Biochemist: The target is a PhzF family phenazine biosynthesis protein from Bacillales: MPAYVGQNKWDLLVEVQSEEIVRNLKPDIDSIAQLPVRGVIVTSQSDNSEYDFVSRFFSPAQGLDEDQVTGSAHCCLGPYWKSKLDKSIFIAYQASERGGLLKVEVTENTVKLSGHAVTIFEGT

The starting minibinder is: VPFTIYRFPGSDLLVLREGPPPAASYRLFEGERELSDAVVRVVPTDEDDSRTAEIEIDLPVQPL

All structures and binding outcomes here are predicted, not measured.

The binder's Leu59 packs against target Cys75 and makes a backbone hydrogen bond with Val111. Does Leu59Phe favour or disfavour binding?

Structural biologist: Neither, by prediction, so the starting design remains the current lead. The ring keeps both contacts and reaches target Leu113, without evident benefit.

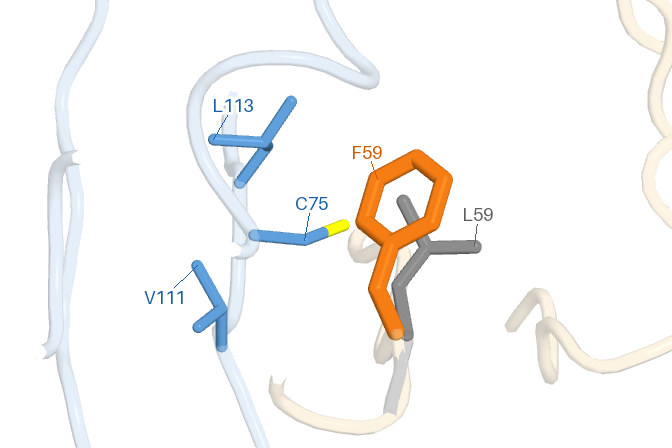
Leu59Phe beside target Cys75, Val111 and Leu113, with the old side chain gray, the new one orange and target residues blue. Dashes in these pictures mark polar contacts in a single prediction; the description keeps to bonds found in a majority of the models.

Biochemist: Should Asp58Glu + Val61Arg be avoided? Asp58 touches target Thr110, while Val61 meets Pro79, Asn109 and Thr110.

Structural biologist: Not necessarily; the pair is predicted to be neutral. Glu58 hydrogen-bonds to target Thr110, and Arg61 to the backbone of Thr107 and Glu108, perhaps merely replacing bonds to water.

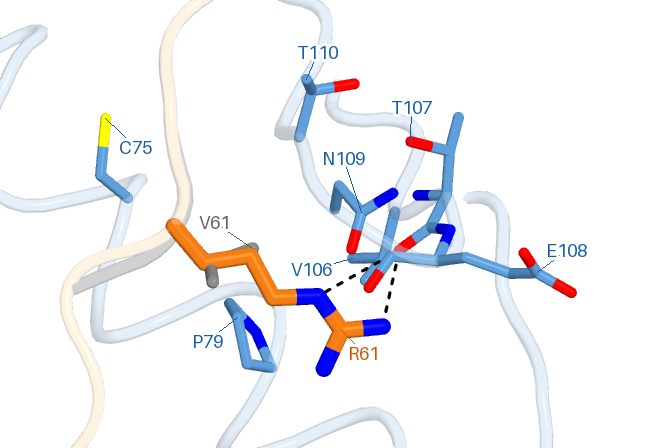
Val61Arg near target Pro79 and Thr107 through Thr110.

Biochemist: Phe8 lies against target Ser114, Gly115 and Ala117, and Glu54 against His116. Which way does affinity move with Phe8Ile + Glu54His?

Structural biologist: Computed affinity stays put. Ile8 keeps only target Ala117 and His54 shifts to Gly115, so the ring at position 8 seems dispensable.

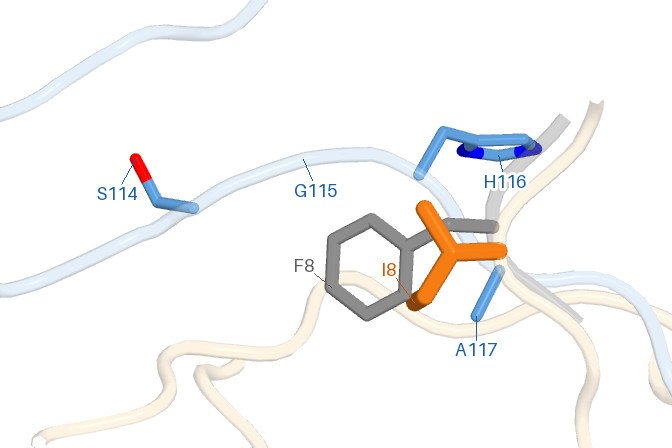
Phe8Ile near target Ser114 through Ala117.

Biochemist: Arg33 sits near the target's similarly charged Arg38, and Leu59 against Cys75. Does Arg33Val + Leu59His gain or lose affinity?

Structural biologist: Neither, in the model. Val33 has no stable target contact, and His59 keeps leucine's partners. Any repulsion relieved may be minor.

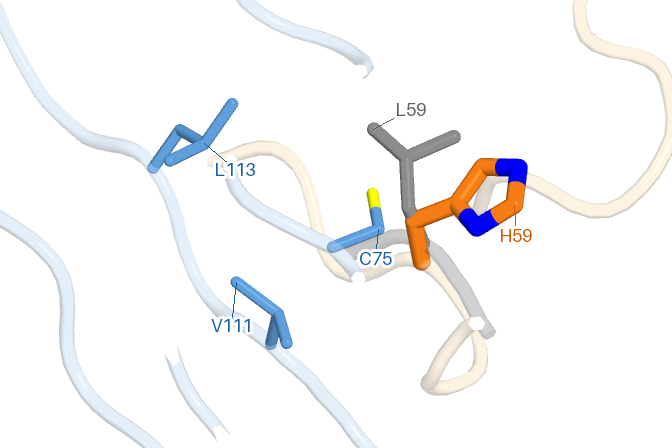
Leu59His beside target Cys75, Val111 and Leu113.

Biochemist: Gly10, in a binder loop, only grazes target Gln68, Val69 and Arg98. Is Gly10Asn worth synthesizing for tighter binding?

Structural biologist: Likely yes: predicted binding improves, and this candidate becomes the current lead. Asn10 packs against target Arg98, hydrogen-bonds to Gly99's backbone and forms a backbone bond with Val69. Its amide probably anchors the loop where glycine offers no side chain.

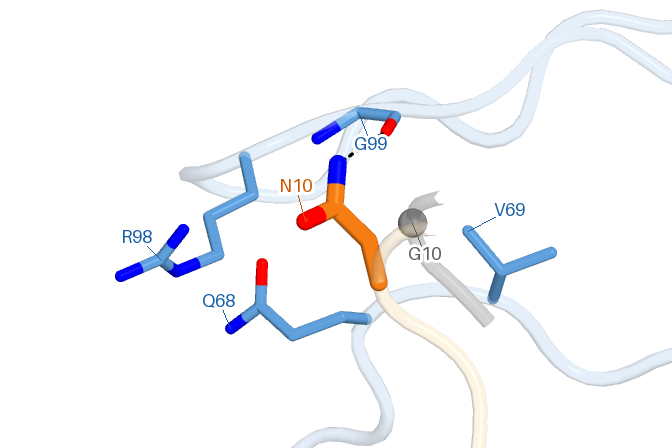
Gly10Asn among target Gln68, Val69, Arg98 and Gly99.

Biochemist: In the binder's first strand, Phe3 covers target Phe121 through Thr124, while Tyr6 brushes Ala117 through Thr119. Would Phe3Met + Tyr6Phe bind better or worse?

Structural biologist: It should be similar, by prediction. Met3 loses the packing but retains the backbone bond to target Gly123, which may matter more. Phe6 stays marginal.

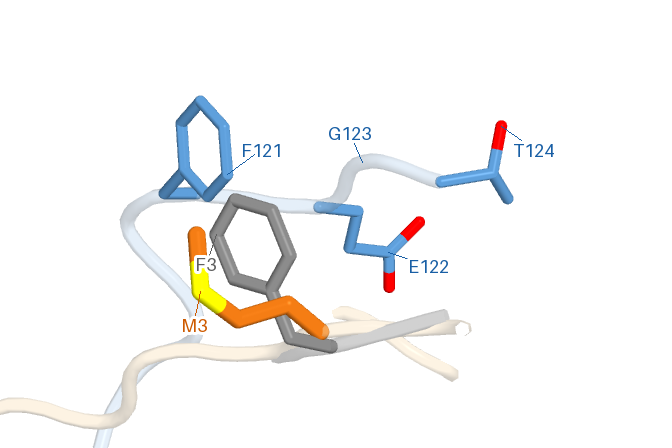
Phe3Met beside target Phe121 through Thr124.

Biochemist: Glu30 forms a salt bridge with target Arg38 and hydrogen bonds with Gly71 and Ser72. Ile55 pairs with Gly115's backbone and packs against Ala117. Does Glu30His + Ile55Asp favour binding?

Structural biologist: It strongly disfavours predicted binding, and no reliable bound arrangement emerges. Histidine would remove a well-matched negative charge, while aspartate would put one in a nonpolar contact. Either or both could be responsible.

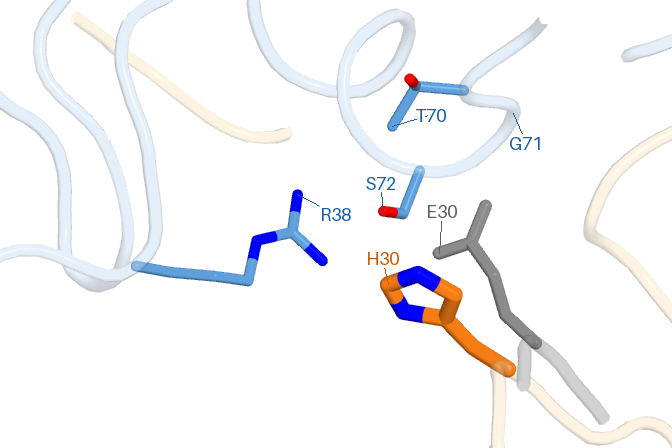
Glu30His overlaid on the current lead's pose, near target Arg38, Gly71 and Ser72.

Biochemist: Leu59 and Gln62 both touch target Cys75, and Gln62 also meets Trp10. Should Leu59Glu + Gln62Leu be avoided?

Structural biologist: Yes, predicted binding drops. Glu59 keeps the old contacts, and Leu62 adds target Asn8, Lys9 and Cys76. Partly burying a carboxylate at 59 may be costly, though Leu62 could contribute.

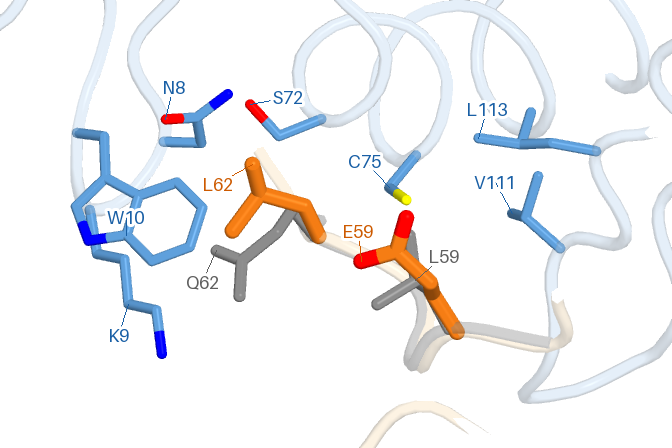
Leu59Glu + Gln62Leu near target Asn8, Lys9, Trp10, Cys75 and Val111.

Biochemist: Ile5 packs and makes backbone bonds with target Ile120 and Phe121. Where does affinity go with Ile5Thr?

Structural biologist: Nowhere, in the prediction. Threonine preserves those contacts, plausibly because it too is beta-branched and suits a strand.

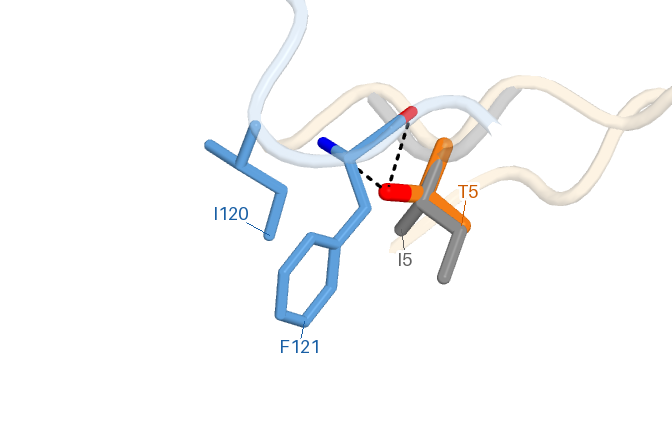
Ile5Thr against target Ile120 and Phe121.

Biochemist: Thr4 touches target Thr119 and Glu122, and Glu54 touches His116. Tell me whether Thr4Tyr + Glu54His gains or loses affinity.

Structural biologist: Modelled affinity is unchanged. Tyr4 keeps only target Glu122, while His54 hydrogen-bonds to Gly115's backbone. Both positions appear tolerant.

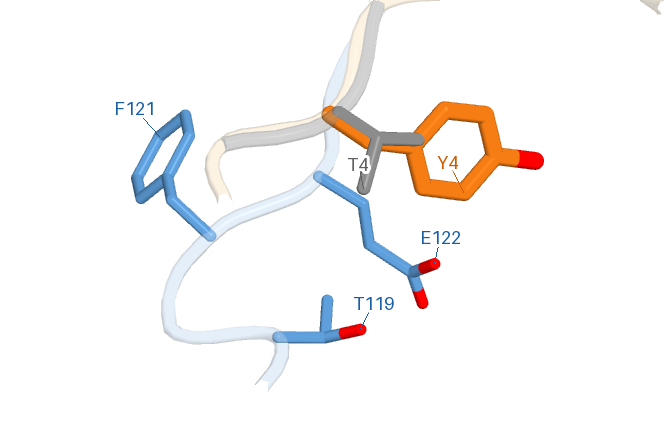
Thr4Tyr near target Thr119, Phe121 and Glu122.

Biochemist: With Glu54 against target His116 and Leu59 against Cys75, is Glu54Trp + Leu59Tyr worth making?

Structural biologist: No, it is expected to bind worse. Trp54 spreads over target Ser114 through His116, and Tyr59 reaches Gly71, Ser72 and Leu113. Meanwhile, binder Glu30 loses its packing on Ser72, and Asn10 its backbone bond with Val69. Since phenylalanine is tolerated at 59, the extra hydroxyl may crowd this region, but Trp54 cannot be excluded.

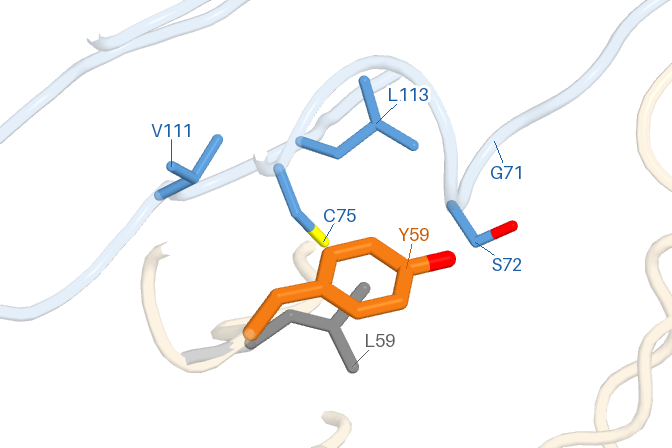
Leu59Tyr near target Gly71, Ser72, Cys75 and Leu113.

Biochemist: Phe3 covers target Phe121 through Thr124, and Arg7 contacts Val118 and Ile120. Better or worse after Phe3Ser + Arg7Lys?

Structural biologist: Neither, by prediction. Ser3 keeps only the backbone bond to target Gly123, and Lys7 matches arginine's contacts. Again, this strand seems to depend mostly on its backbone.

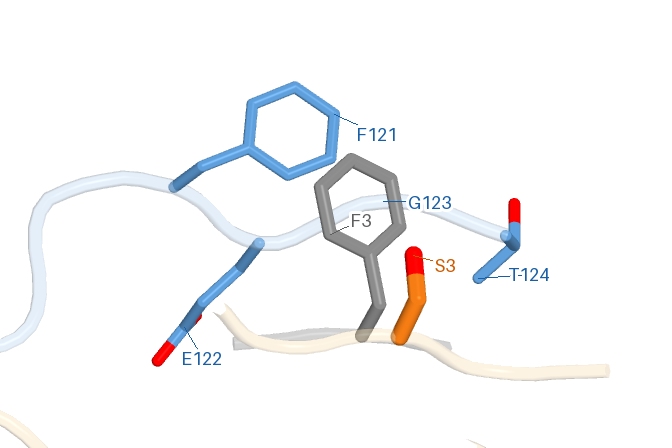
Phe3Ser beside target Phe121 through Thr124.

Biochemist: Phe8 rests on target Gly115 and Ala117, and Asp12 lies near another negative charge, target Asp67. Does Phe8Tyr + Asp12Leu favour or disfavour binding?

Structural biologist: It disfavours binding in the model. Tyr8 loses target Ala117, and Leu12 makes only glancing contact. Removing a like charge might seem helpful, and the contacts don't clearly explain the decline.

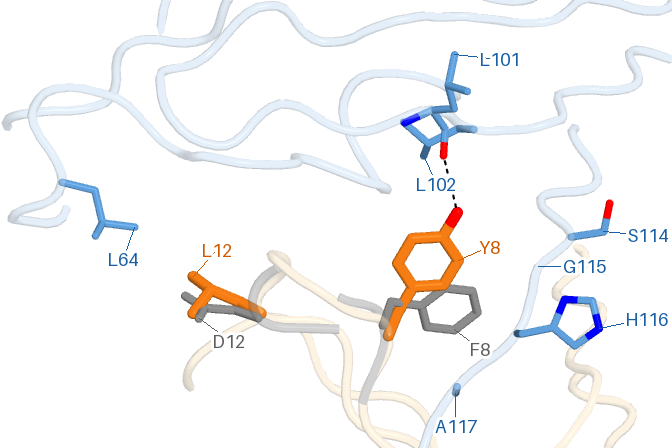
Phe8Tyr + Asp12Leu near target Leu64, Leu102, Gly115 and Ala117.

Biochemist: Asn10 engages target Val69, Arg98 and Gly99, while Asp58 touches Thr110. Should Asn10Gly + Asp58Glu be avoided?

Structural biologist: Yes, computed binding falls. Glu58 hydrogen-bonds to target Thr110, but Gly10 gives up asparagine's contacts. That loss is the likelier cause, since Gly10Asn helps on its own and Asp58Glu appears in a neutral pair.

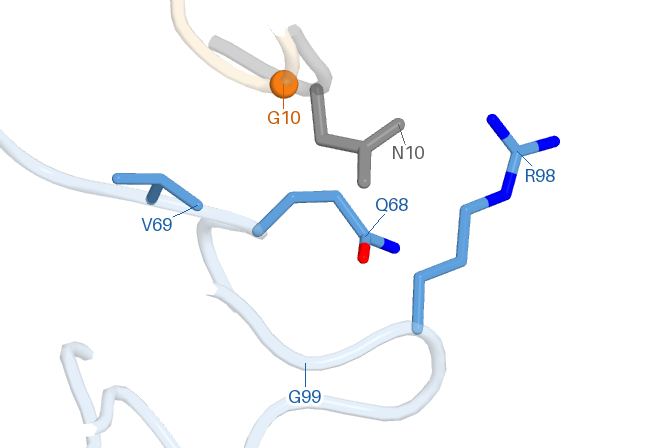
Asn10Gly near target Gln68, Val69, Arg98 and Gly99.

Biochemist: Pro20 has no lasting target contact, and Thr52 just skims target Ala117 and Val118. Which direction does affinity move with Pro20Asp + Thr52Ile?

Structural biologist: Upward, by prediction, making this candidate the current lead, with Asn10 retained. Ile52 packs against target His116, while Asp20 still makes no steady contact. Nonpolar packing on the histidine ring could help, but so could a change in the binder's own loop; neither mutation is tested alone.

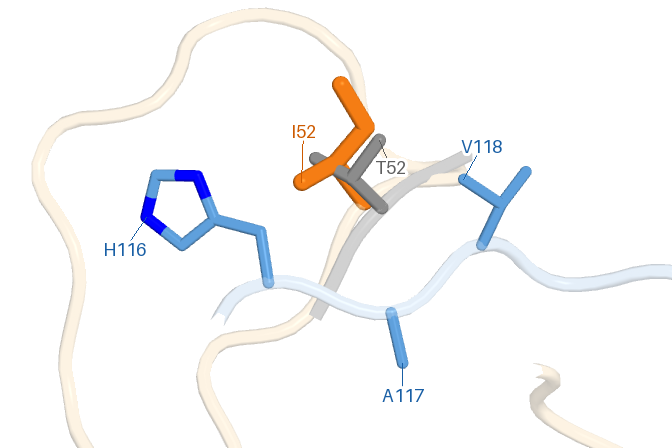
Thr52Ile beside target His116, Ala117 and Val118.

Biochemist: Glu54 also touches target His116. Does Glu54Leu gain or lose affinity?

Structural biologist: Neither, as modelled. Leucine keeps target His116 and adds Gly115, suggesting that the charge is unnecessary.

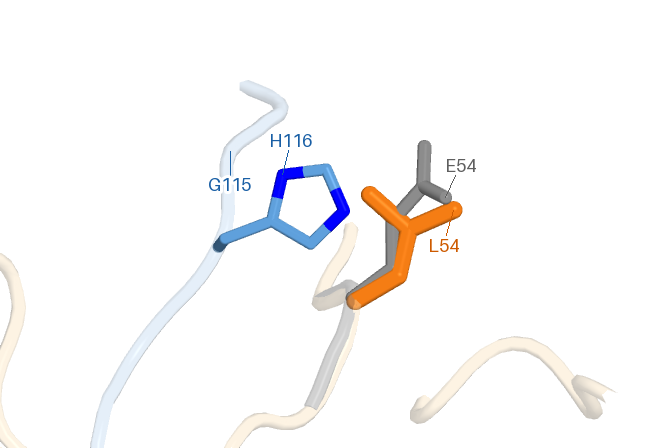
Glu54Leu beside target Gly115 and His116.

Biochemist: Ile57 makes a backbone bond with target Leu113, and Glu54 still meets His116. Is Glu54Leu + Ile57Val worth synthesizing?

Structural biologist: Probably not; predicted binding looks unchanged. Leu54 packs as before, and Val57 keeps the backbone bond, apparently unaffected by losing one carbon.

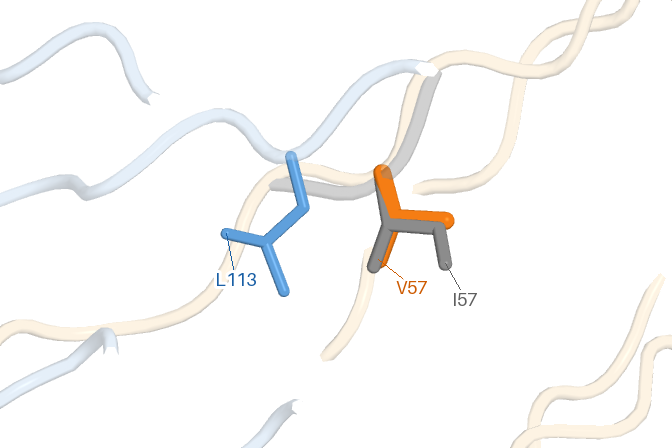
Ile57Val beside target Leu113.

Biochemist: Arg7 contacts target Val118 and Ile120, and Glu54 contacts His116. Would Arg7Met + Glu54Gln bind better or worse?

Structural biologist: About the same is expected. Gln54 hydrogen-bonds to target His116, and Met7 keeps arginine's contacts. Position 7 probably packs through its hydrocarbon portion, needing no charge.

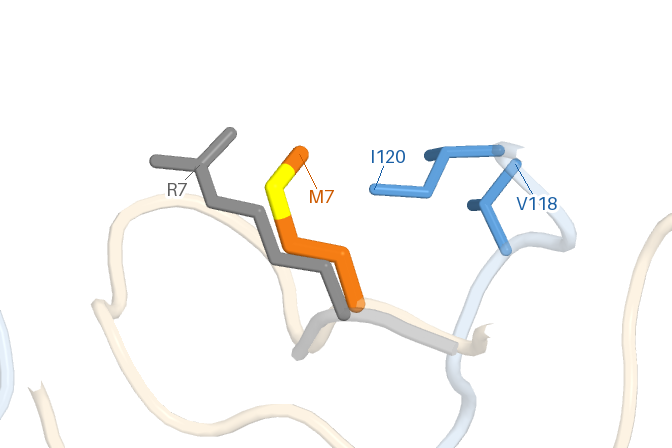
Arg7Met beside target Val118 and Ile120.

Biochemist: Ser11 rests against target Val69, and Glu54 against His116. Does Ser11Trp + Glu54Gln favour or disfavour binding?

Structural biologist: It strongly disfavours predicted binding. Gln54 again bonds to target His116, but Trp11 reaches Gly71, Ser72 and Leu113, and binder Asn10 loses Arg98 and Gly99. With Gln54 tolerated in the previous pair, the likely cause is the bulky indole displacing the loop.

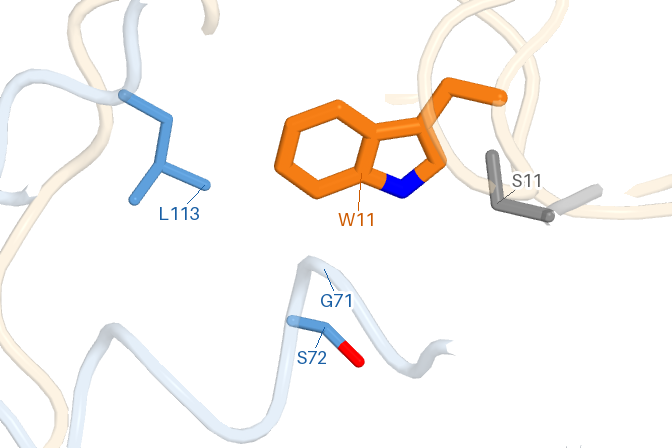
Ser11Trp near target Gly71, Ser72 and Leu113, with the old binder overlaid on the new pose.

Biochemist: Which design comes out best overall?

Structural biologist: The one carrying Gly10Asn + Pro20Asp + Thr52Ile, with a confidently modelled interface and far better predicted binding than the start: VPFTIYRFPNSDLLVLREGDPPAASYRLFEGERELSDAVVRVVPTDEDDSRIAEIEIDLPVQPL

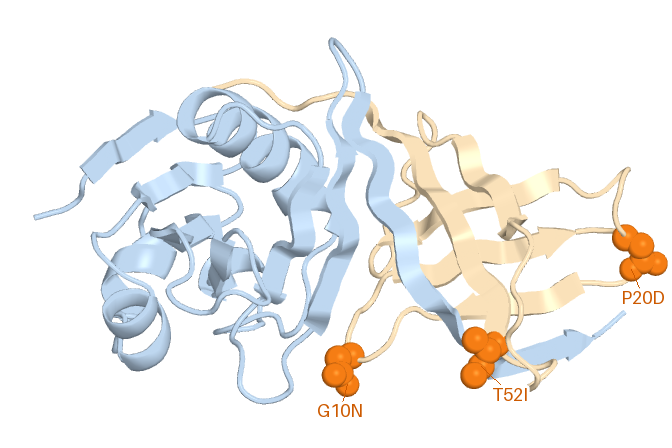
The final complex, with the target pale blue, the binder pale orange and the mutated side chains as orange spheres.

Biochemist: What does this target want from a binder?

Structural biologist: The predictions favour backbone pairing along target Asn109 through Gly123, supplied by binder positions 3, 5 and 7 and the odd positions from 51 to 61. Side chains at 3, 5, 7 and 57 accept substitution, and 54 takes histidine, leucine or glutamine.

Around that framework, they favour asparagine at 10 for target Arg98 and Gly99, a small residue at 11, and isoleucine at 52 against His116, together with Asp20. They also support keeping Glu30 facing target Arg38 and Ser72, nonpolar Ile55 on Ala117, and leucine, phenylalanine or histidine at 59 beside Cys75. Binder Gln62 and Leu64 add packing around target Cys75, Cys76 and Tyr80, though Leu64 is never varied.

The main things to avoid appear to be bulk at 11, acids at 55 or 59, tyrosine at 59, loss of Glu30, and Phe8Tyr + Asp12Leu, although all these warnings come from paired mutations. Extra contacts alone do not reliably improve predicted binding.